# A nanobody against a DUF924 domain-containing protein

The target was a DUF924 domain-containing protein from Nostocales.

Target sequence: MEASSINEIIHYWFGHMEDDHVLSIHKSQIWFNGGSEVDAYITHNFKDLLELAACEKLNSWKRTETGFLALIILLDQFPRHIYRNTSQAFAYDFIALNICLEGLSTGKNQQLLPIQKKFFYMPLQHSESLEIQNKSVYYFTELLEESPLELKNYFKDSLKYAKKHKAIIDKFGRFLHRDKIIGRETSLEELEFLKIPGNSF

Starting nanobody, numbered sequentially along the chain: QVQLQESGGGLVQAGGSLRLSCAASGITSNINIMAWYRQTPGKQRERIAIITFGNITDYVDSVKGRFTISRDDAKNTMYLQMNSLIPEDTAVYYCNLKDYRYIPAKEFWGRGTQVTVSS

The two are predicted to dock like this:
Amino acid sequence: MEASSINEIIHYWFGHMEDDHVLSIHKSQIWFNGGSEVDAYITHNFKDLLELAACEKLNSWKRTETGFLALIILLDQFPRHIYRNTSQAFAYDFIALNICLEGLSTGKNQQLLPIQKKFFYMPLQHSESLEIQNKSVYYFTELLEESPLELKNYFKDSLKYAKKHKAIIDKFGRFLHRDKIIGRETSLEELEFLKIPGNSF
Amino acid sequence: QVQLQESGGGLVQAGGSLRLSCAASGITSNINIMAWYRQTPGKQRERIAIITFGNITDYVDSVKGRFTISRDDAKNTMYLQMNSLIPEDTAVYYCNLKDYRYIPAKEFWGRGTQVTVSS
């Protein structure tokens, strides 16, 4: 049951990963283009597990690297699909961050594939703490350095995105696209920044 | 510093109701998870109800349907409504808060309040 649920999350998010060198176009569409069908699938199949994780009932998953990774995806990625355009999309970020940092301190990222490591580190990138954003850039830099040649361009883009997240937090202390969703006031400088293509994410 | 103060405990007859409150002071946001635990003499402390800041709740089977956890973030107060009480509910009830602004998350406990259910 535990291993079955962990495997279901990992297989859904990454597919059958026979070779680190291959990125499926289907998986890329799940990660970046989350349409209503992806949101509905994740809600139907994983919302109950998300609720258990939020109530600390899945801590036994921390026994393995893939169990840690499944918890992180469940708490960091799936709420953004299940609760799209609501403040609850971000409600689990601190829990995901704590699990990410625990896993890093106990080496639970070390045997993961490079694409799996990317999602292990994503809670760092989602933090509105400059200190944590520095860790995000550090781990995405390390990921690029250790990545296979065929994926260097992919992880160069991932690092660029991590640096962009850090720059926003360094400048504003918060992610500006969240202001409308959670009801924070947006300054004039922040409004001008959001007009530039690619500054909403 | 976060401090937790339970209230609402006492003596009640079987079938009765009580409402426990846990007032939290020294917190600056609602990014926390709160829970009720109970302990009878000679047994380990048991978590019986939990509520997240996203209002996701969970209960142990022995209280499901009879107990309701809730929170009022404007007052920084958590509640436990206990209905249809039975003598087996007799215990010291503890408020717990886990504050996820800390890394690792920091756990705080109240001093407990006695609930006694007489037959």
């Amino acid at each position: 049951m535990e291993a079955s649920s962990i495997n279901e999350i990992i297989h859904y998010w990454f597919g059958h990963m026979e070779d680190d060198h291959v990125l499926s176009i289907h998986k890329s569409q799940i990660w970046f283009n989350g349409g209503s069908e992806v949101d509905a699938y994740i809600t139907h199949n994983f919302k109950d597990l998300l609720e258990l994780a939020a109530c600390e009932k899945l801590n036994s998953w921390k026994r393995t690297e893939t169990g840690f990774l499944a918890l992180i995806i469940l708490l960091d990625q799936f709420p953004r699909h299940i609760y799209r355009n609501t403040s609850q999309a971000f409600a689990y970020d601190f829990i995901a961050l704590n699990i990410c940092l625990e896993g890093l301190s106990t080496g639970k990222n070390q045997q993961l594939l490079p694409i799996q490591k990317k999602f292990f580190y994503m809670p760092l990138q989602h933090s509105e703490s400059l200190e944590i954003q520095n860790k995000s850039v550090y781990y995405f830099t390390e990921l690029l350095e250790e990545s296979p040649l065929e994926l260097k361009n992919y992880f160069k883009d991932s690092l660029k995105y991590a640096k962009k997240h850090k720059a926003i937090i360094d400048k504003f202390g918060r992610f500006l696209h969240r202001d409308k969703i959670i009801g924070r006031e947006t300054s004039l400088e922040e409004l001008e920044f959001l007009k530039i293509p690619g500054n909403s994410f | 510093q976060v401090q937790l103060q339970e209230s609402g405990g006492g003596l009640v007859q079987a079938g009765g109701s009580l409402r426990l409150s846990c007032a939290a002071s020294g917190i600056t946001s609602n990014i926390n998870i709160m829970a009720w635990y109970r302990q009878t003499p000679g047994k380990q402390r048991e978590r019986i109800a939990i509520i997240t800041f996203g209002n996701i709740t969970d209960y142990v089977d022995s209280v499901k349907g009879r107990f309701t956890i809730s929170r009022d973030d404007a007052k920084n107060t958590m509640y436990l409504q206990m209905n249809s009480l039975i003598p087996e509910d007799t215990a010291v009830y503890y408020c717990n808060l886990k504050d996820y602004r800390y890394i690792p998350a920091k756990e705080f406990w109240g001093r407990g309040t006695q609930v006694t259910v007489s037959s």

All structures and binding effects here were computed rather than measured, and may be mistaken.

## The CDR loops against the target's helices

The first step, F53→Y + Y100→M in the nanobody, was strongly disfavored by the calculation. Originally, F53 in CDR2 rested on target A91, while Y100 in CDR3 lay against target F94, I95 and N98 and hydrogen-bonded to target E56. The mutant could not be placed reliably on the target. Losing the ring at position 100 was a plausible cause, but this step did not separate the mutations. The starting design remained the current lead.

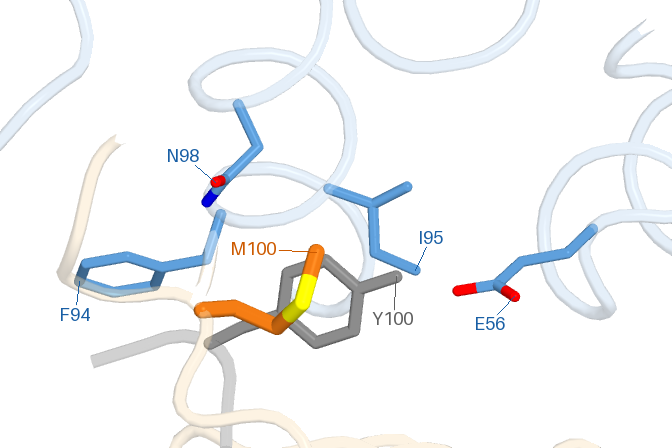
Y100→M beside target E56, F94, I95 and N98, with the old side chain in gray, the new one in orange and target residues in blue. These views use one predicted model apiece and draw its polar contacts as dashes; only those that persist from model to model count as bonds in the text.

With I56→L in CDR2, the design ranked about level with the current lead. Leucine kept isoleucine's contact with target E51 and also reached target C55, while binder K98 stopped packing against target E56. The gain and loss may have offset each other, and the mutation was not kept.

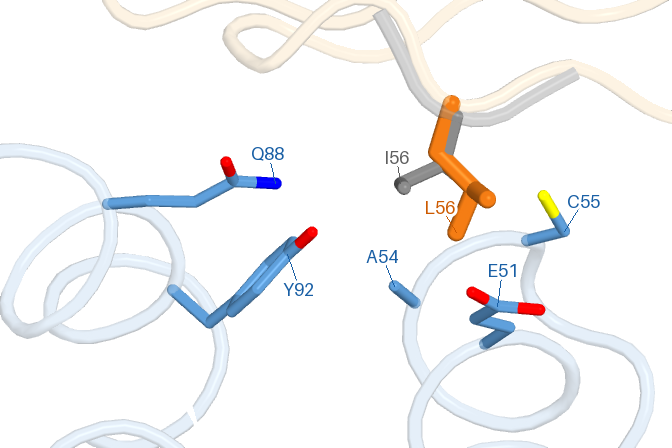
I56→L with target E51, C55 and Y92.

I31→R in CDR1 was superior by the score and became the current lead. Both side chains leaned on target F94, while binder K98 lost its packing with target E56, and binder I103 with target L101. These contacts did not explain the gain.

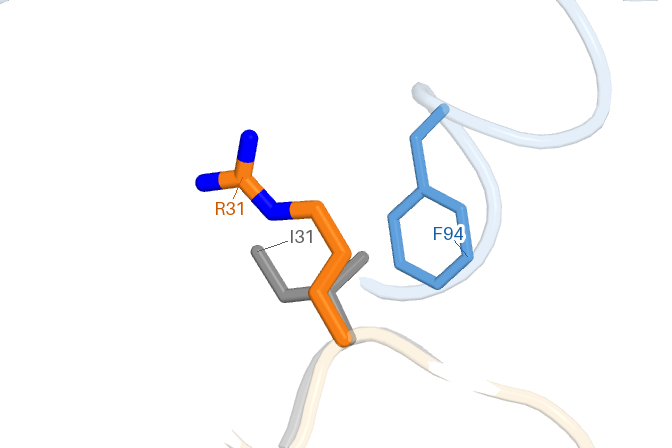
I31→R next to target F94.

Next came A105→N in CDR3, which ranked far lower and was dropped. Alanine had hydrogen-bonded to target N98 through its backbone. Asparagine retained that bond and added one from its side chain, but the nanobody shifted on the target. Accommodating the larger residue may have cost more than the new bond returned.

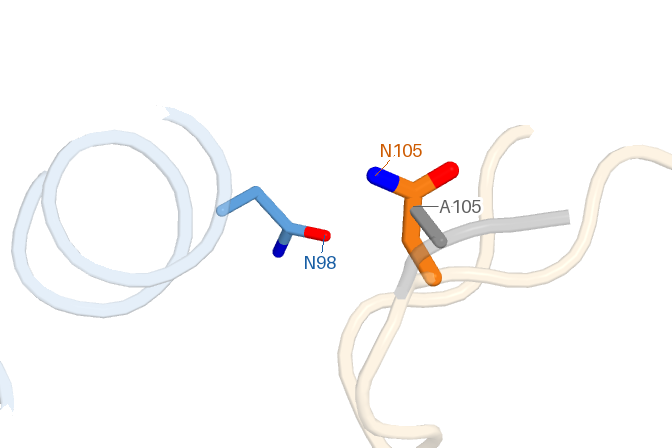
A105→N alongside target N98.

## CDR1 and CDR2 near target Y92 and F94

The calculation favored F53→P + I56→L, and both mutations were carried forward. In the preceding lead, F53 had touched target A91 and I95; proline met target F94 instead. Leucine added target C55 to the contacts isoleucine had been making with target E51 and Y92.

The changes spread beyond CDR2. Binder Y100 gained a hydrogen bond to target E56 and a backbone hydrogen bond to target N98, and binder K98 settled against E56 again. Meanwhile, binder R47 lost its salt bridge to E56, and binder T52 and I103 left target A54 and I132, respectively. Proline restricts the backbone and might have reshaped the loop, but this step alone could not assign credit to either mutation.

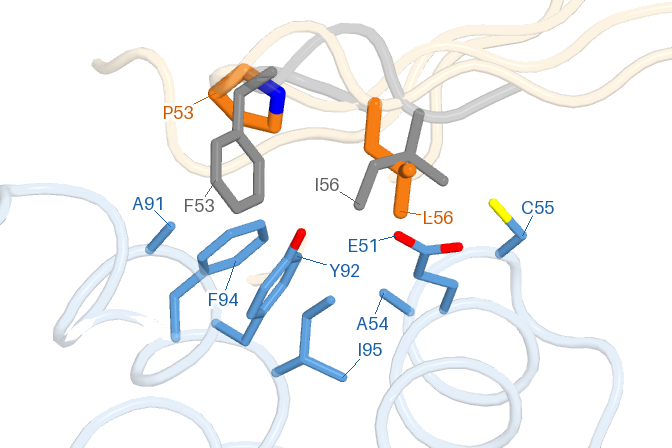
F53→P + I56→L among target E51, C55, A91, Y92, F94 and I95.

R31→L made little difference to the ranking, so arginine stayed. Leucine lay on target F94 just as arginine had, suggesting that this contact did not require a positive charge.

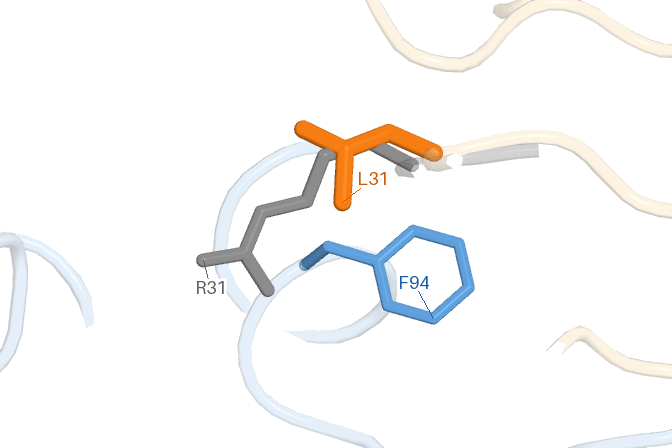
R31→L beside target F94.

G54→K in CDR2 was expected to give a much weaker binder and was set aside. Glycine had only grazed target Q88, whereas lysine packed against target A91, and binder R47 recovered its salt bridge with target E56. The added contacts did not account for the decline. Glycine permits backbone angles that other residues resist, and the loop may have needed that freedom next to P53.

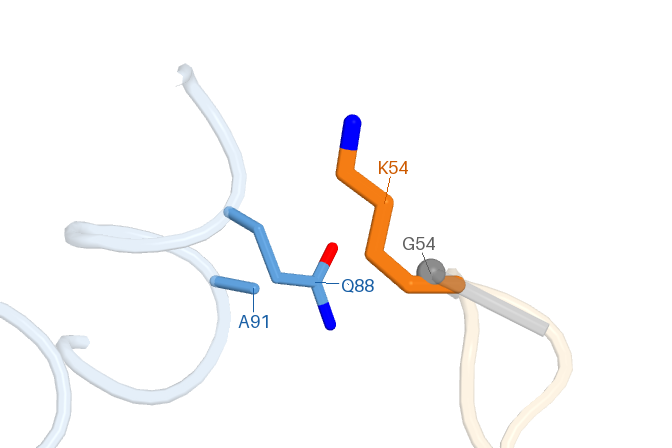
G54→K with target Q88 and A91.

## CDR3 between target E56 and N98

Y100→F was neither favored nor disfavored, and the current lead kept its tyrosine. Without the hydroxyl, phenylalanine gave up the hydrogen bond to target E56. It preserved the packing against target F94, I95 and N98 and the backbone hydrogen bond to N98. The hydroxyl therefore appeared dispensable.

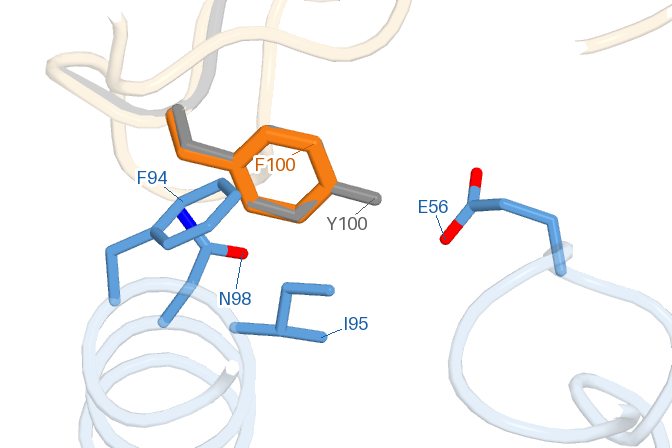
Y100→F amid target E56, F94, I95 and N98.

At the same position, Y100→L was far inferior by the score and was discarded. In place of tyrosine's packing and hydrogen bonds, there was no dependable binding arrangement to examine. Together with the phenylalanine result and the earlier methionine-containing pair, this suggested that hydrophobicity alone was insufficient. A broad, flat ring probably covered the surface around target F94 and I95 in a way that nonaromatic chains could not.

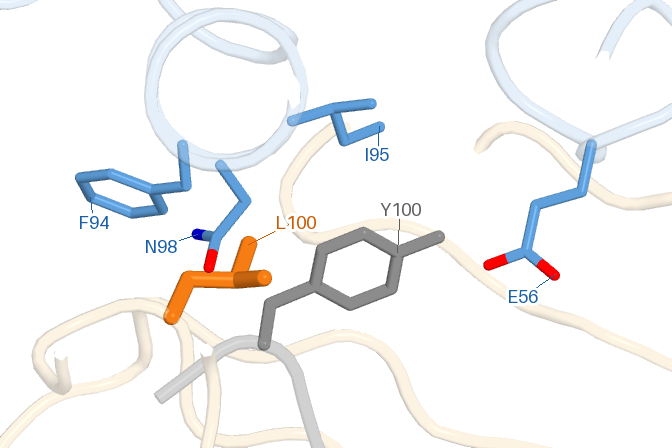
Y100→L with target E56, F94, I95 and N98.

## The surfaces around target C55 and F94

N32→D + I50→F ranked far below the current lead, and neither mutation was retained. Binder position 32 only brushed target F94 with either residue. In CDR2, I50 had rested on target C55, and phenylalanine extended to target A54 as well. The ring may have been too bulky, or the new charge in CDR1 may have been costly; the paired step left this unresolved.

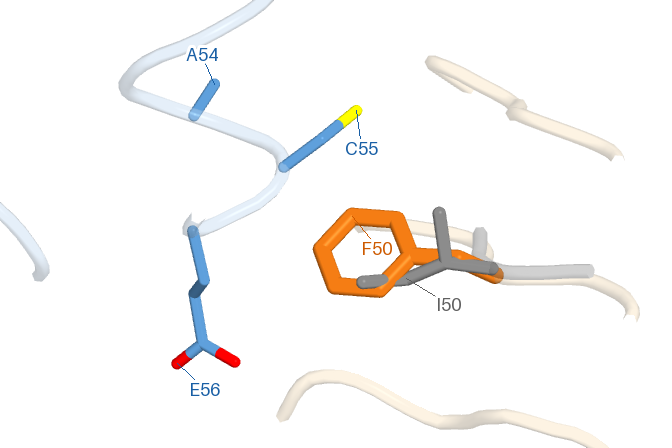
I50→F facing target A54, C55 and E56.

The reversion L56→I was disfavored, so leucine remained. Isoleucine held on to target E51 and Y92 but lost target C55. Binder Y100 also lost its backbone hydrogen bond to target N98, and binder I103 left target E102, although binder R47 regained its salt bridge to target E56. Leucine thus mattered in a design containing R31 and P53, even though it had made little difference in the starting sequence.

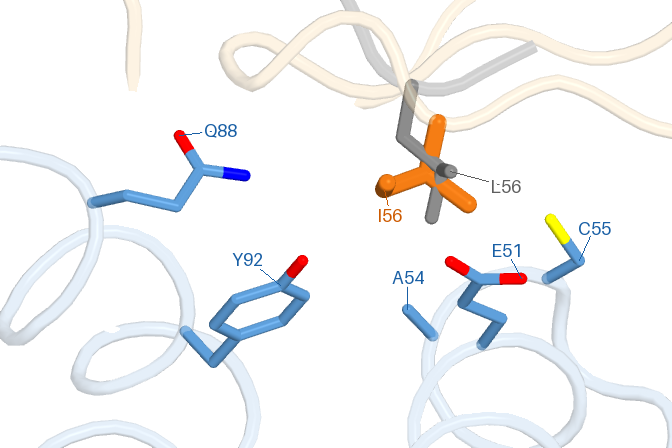
L56→I near target E51, C55 and Y92.

R31→D was expected to make a stronger binder, and this design took over as the current lead. Aspartate touched target F94 as arginine had, and the salt bridge between binder R47 and target E56 returned. That bridge had also returned in disfavored designs, so it was not a sufficient explanation. Since every residue tried at position 31 contacted F94, the reason for this preference stayed unclear.

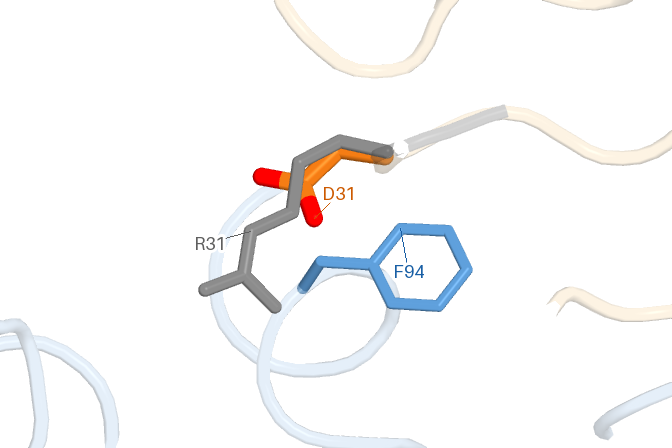
R31→D against target F94.

The calculation strongly disfavored L56→Q, which was not adopted. Glutamine still packed against target E51 and Y92, and even hydrogen-bonded to Y92, but it lost target C55. Elsewhere, binder T52 gained contact with target A54 and binder I33 lost contact with target E56. A polar amide must shed water to enter an interface, and its hydrogen bond apparently did not make up for leucine's nonpolar fit.

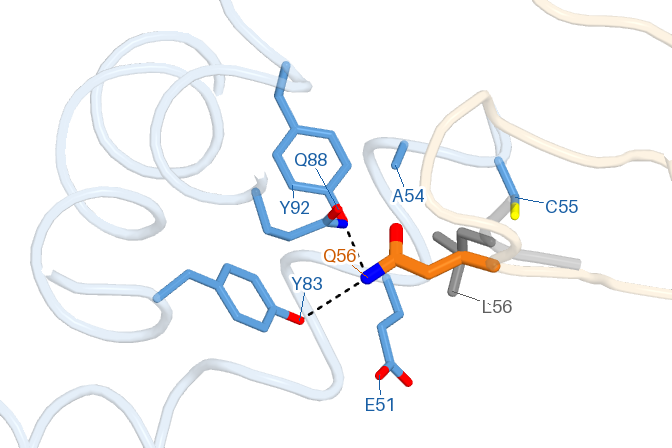
L56→Q among target E51, C55, Y83 and Y92.

I50→P + P53→K was also much inferior by the score, leaving the current lead unchanged. Proline at position 50 still touched target C55, but lysine at 53 gave up target F94 and found no stable partner. Binder I33 came away from target F94 and I95 too. Proline might have disturbed the strand at position 50, or its removal might have loosened the loop at 53; neither mutation was tested alone.

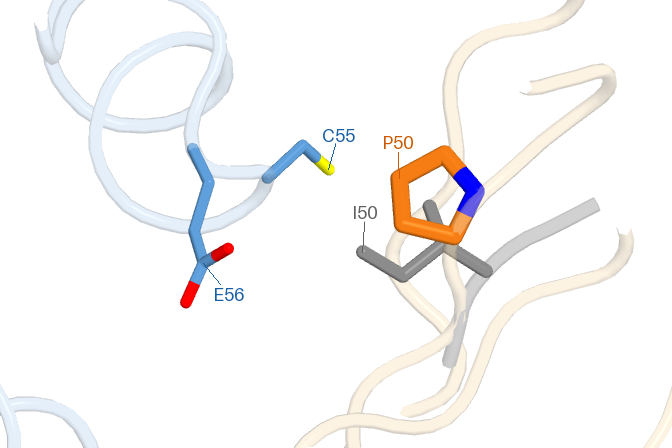
I50→P beside target C55 and E56.

L56→M ranked lower, and leucine was again retained. Methionine maintained the contacts with target E51 and Y92 but missed target C55, as isoleucine and glutamine had. Its penalty was milder than glutamine's, consistent with a site that preferred a nonpolar side chain and was best filled by leucine's particular branching.

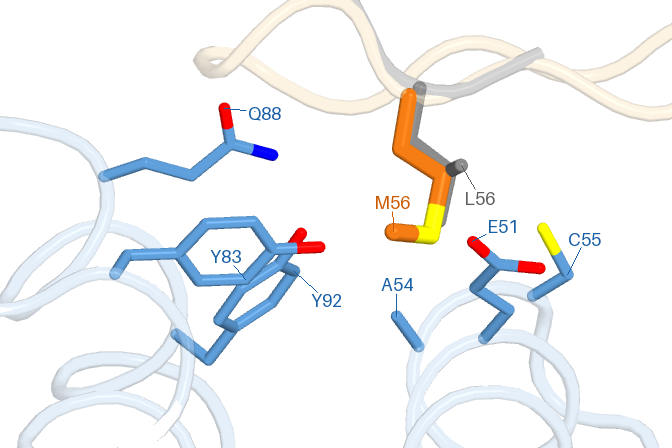
L56→M with target E51, C55, Y83 and Y92.

## The base of CDR3 at target E56

K98→R left the expected binding strength essentially unchanged and was not carried forward. Arginine reproduced lysine's packing and salt bridge with target E56, suggesting that either long, positive side chain could serve.

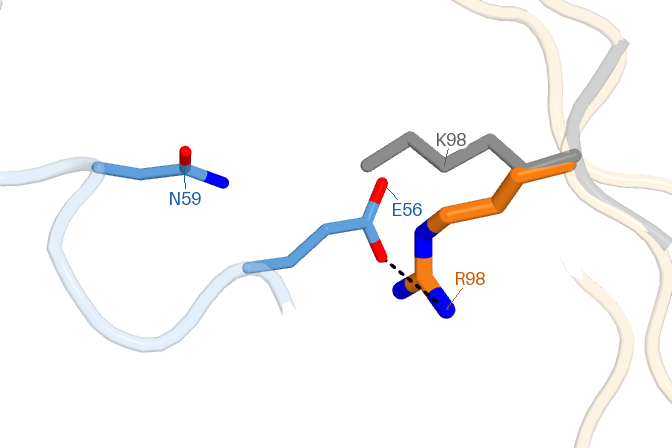
K98→R near target E56 and N59.

## What this target wants from a binder

The best design overall carried I31→D + F53→P + I56→L. It ranked far higher than the starting nanobody, and its interface was predicted with confidence.

Final sequence: QVQLQESGGGLVQAGGSLRLSCAASGITSNDNIMAWYRQTPGKQRERIAIITPGNLTDYVDSVKGRFTISRDDAKNTMYLQMNSLIPEDTAVYYCNLKDYRYIPAKEFWGRGTQVTVSS

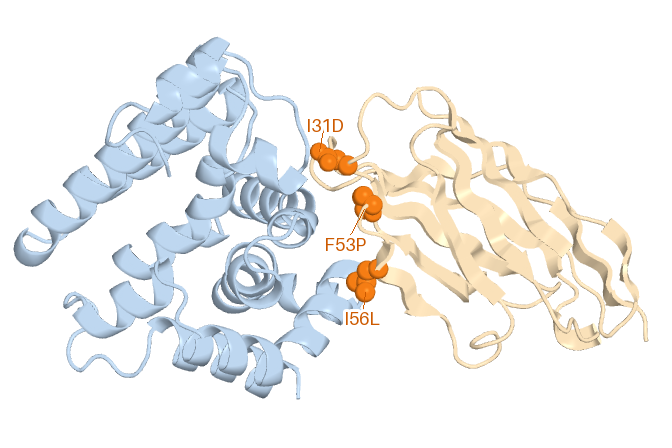
The whole final complex, with the target in pale blue, the binder in pale orange and the side chains that differ from the start as orange spheres.

The predictions favored an aromatic ring, tyrosine or phenylalanine, at binder position 100 against target F94, I95 and N98. In CDR2, they favored leucine at 56 across target E51, C55 and Y92, accompanied by proline at 53 and glycine at 54. Aspartate was preferred at binder position 31, although the contacts did not show why.

Around these positions, binder R47 and a positive residue at 98 paired with target E56, and binder D58 paired with target K57. Binder I33 and I50 supplied nonpolar packing near target F94 and C55, respectively, while binder Y102 and I103 met the helix bearing target N98. Of this group, only position 98 was mutated on its own, so the other roles rested mainly on the modelled structure.

The predictions argued against leucine at binder position 100, lysine at 54, asparagine at 105, and replacements for L56 that lost target C55. Both paired steps that altered I50 were also strongly disfavored. An added hydrogen bond or salt bridge did not reliably raise the ranking; the favored interface was one that kept its aromatic and nonpolar packing intact.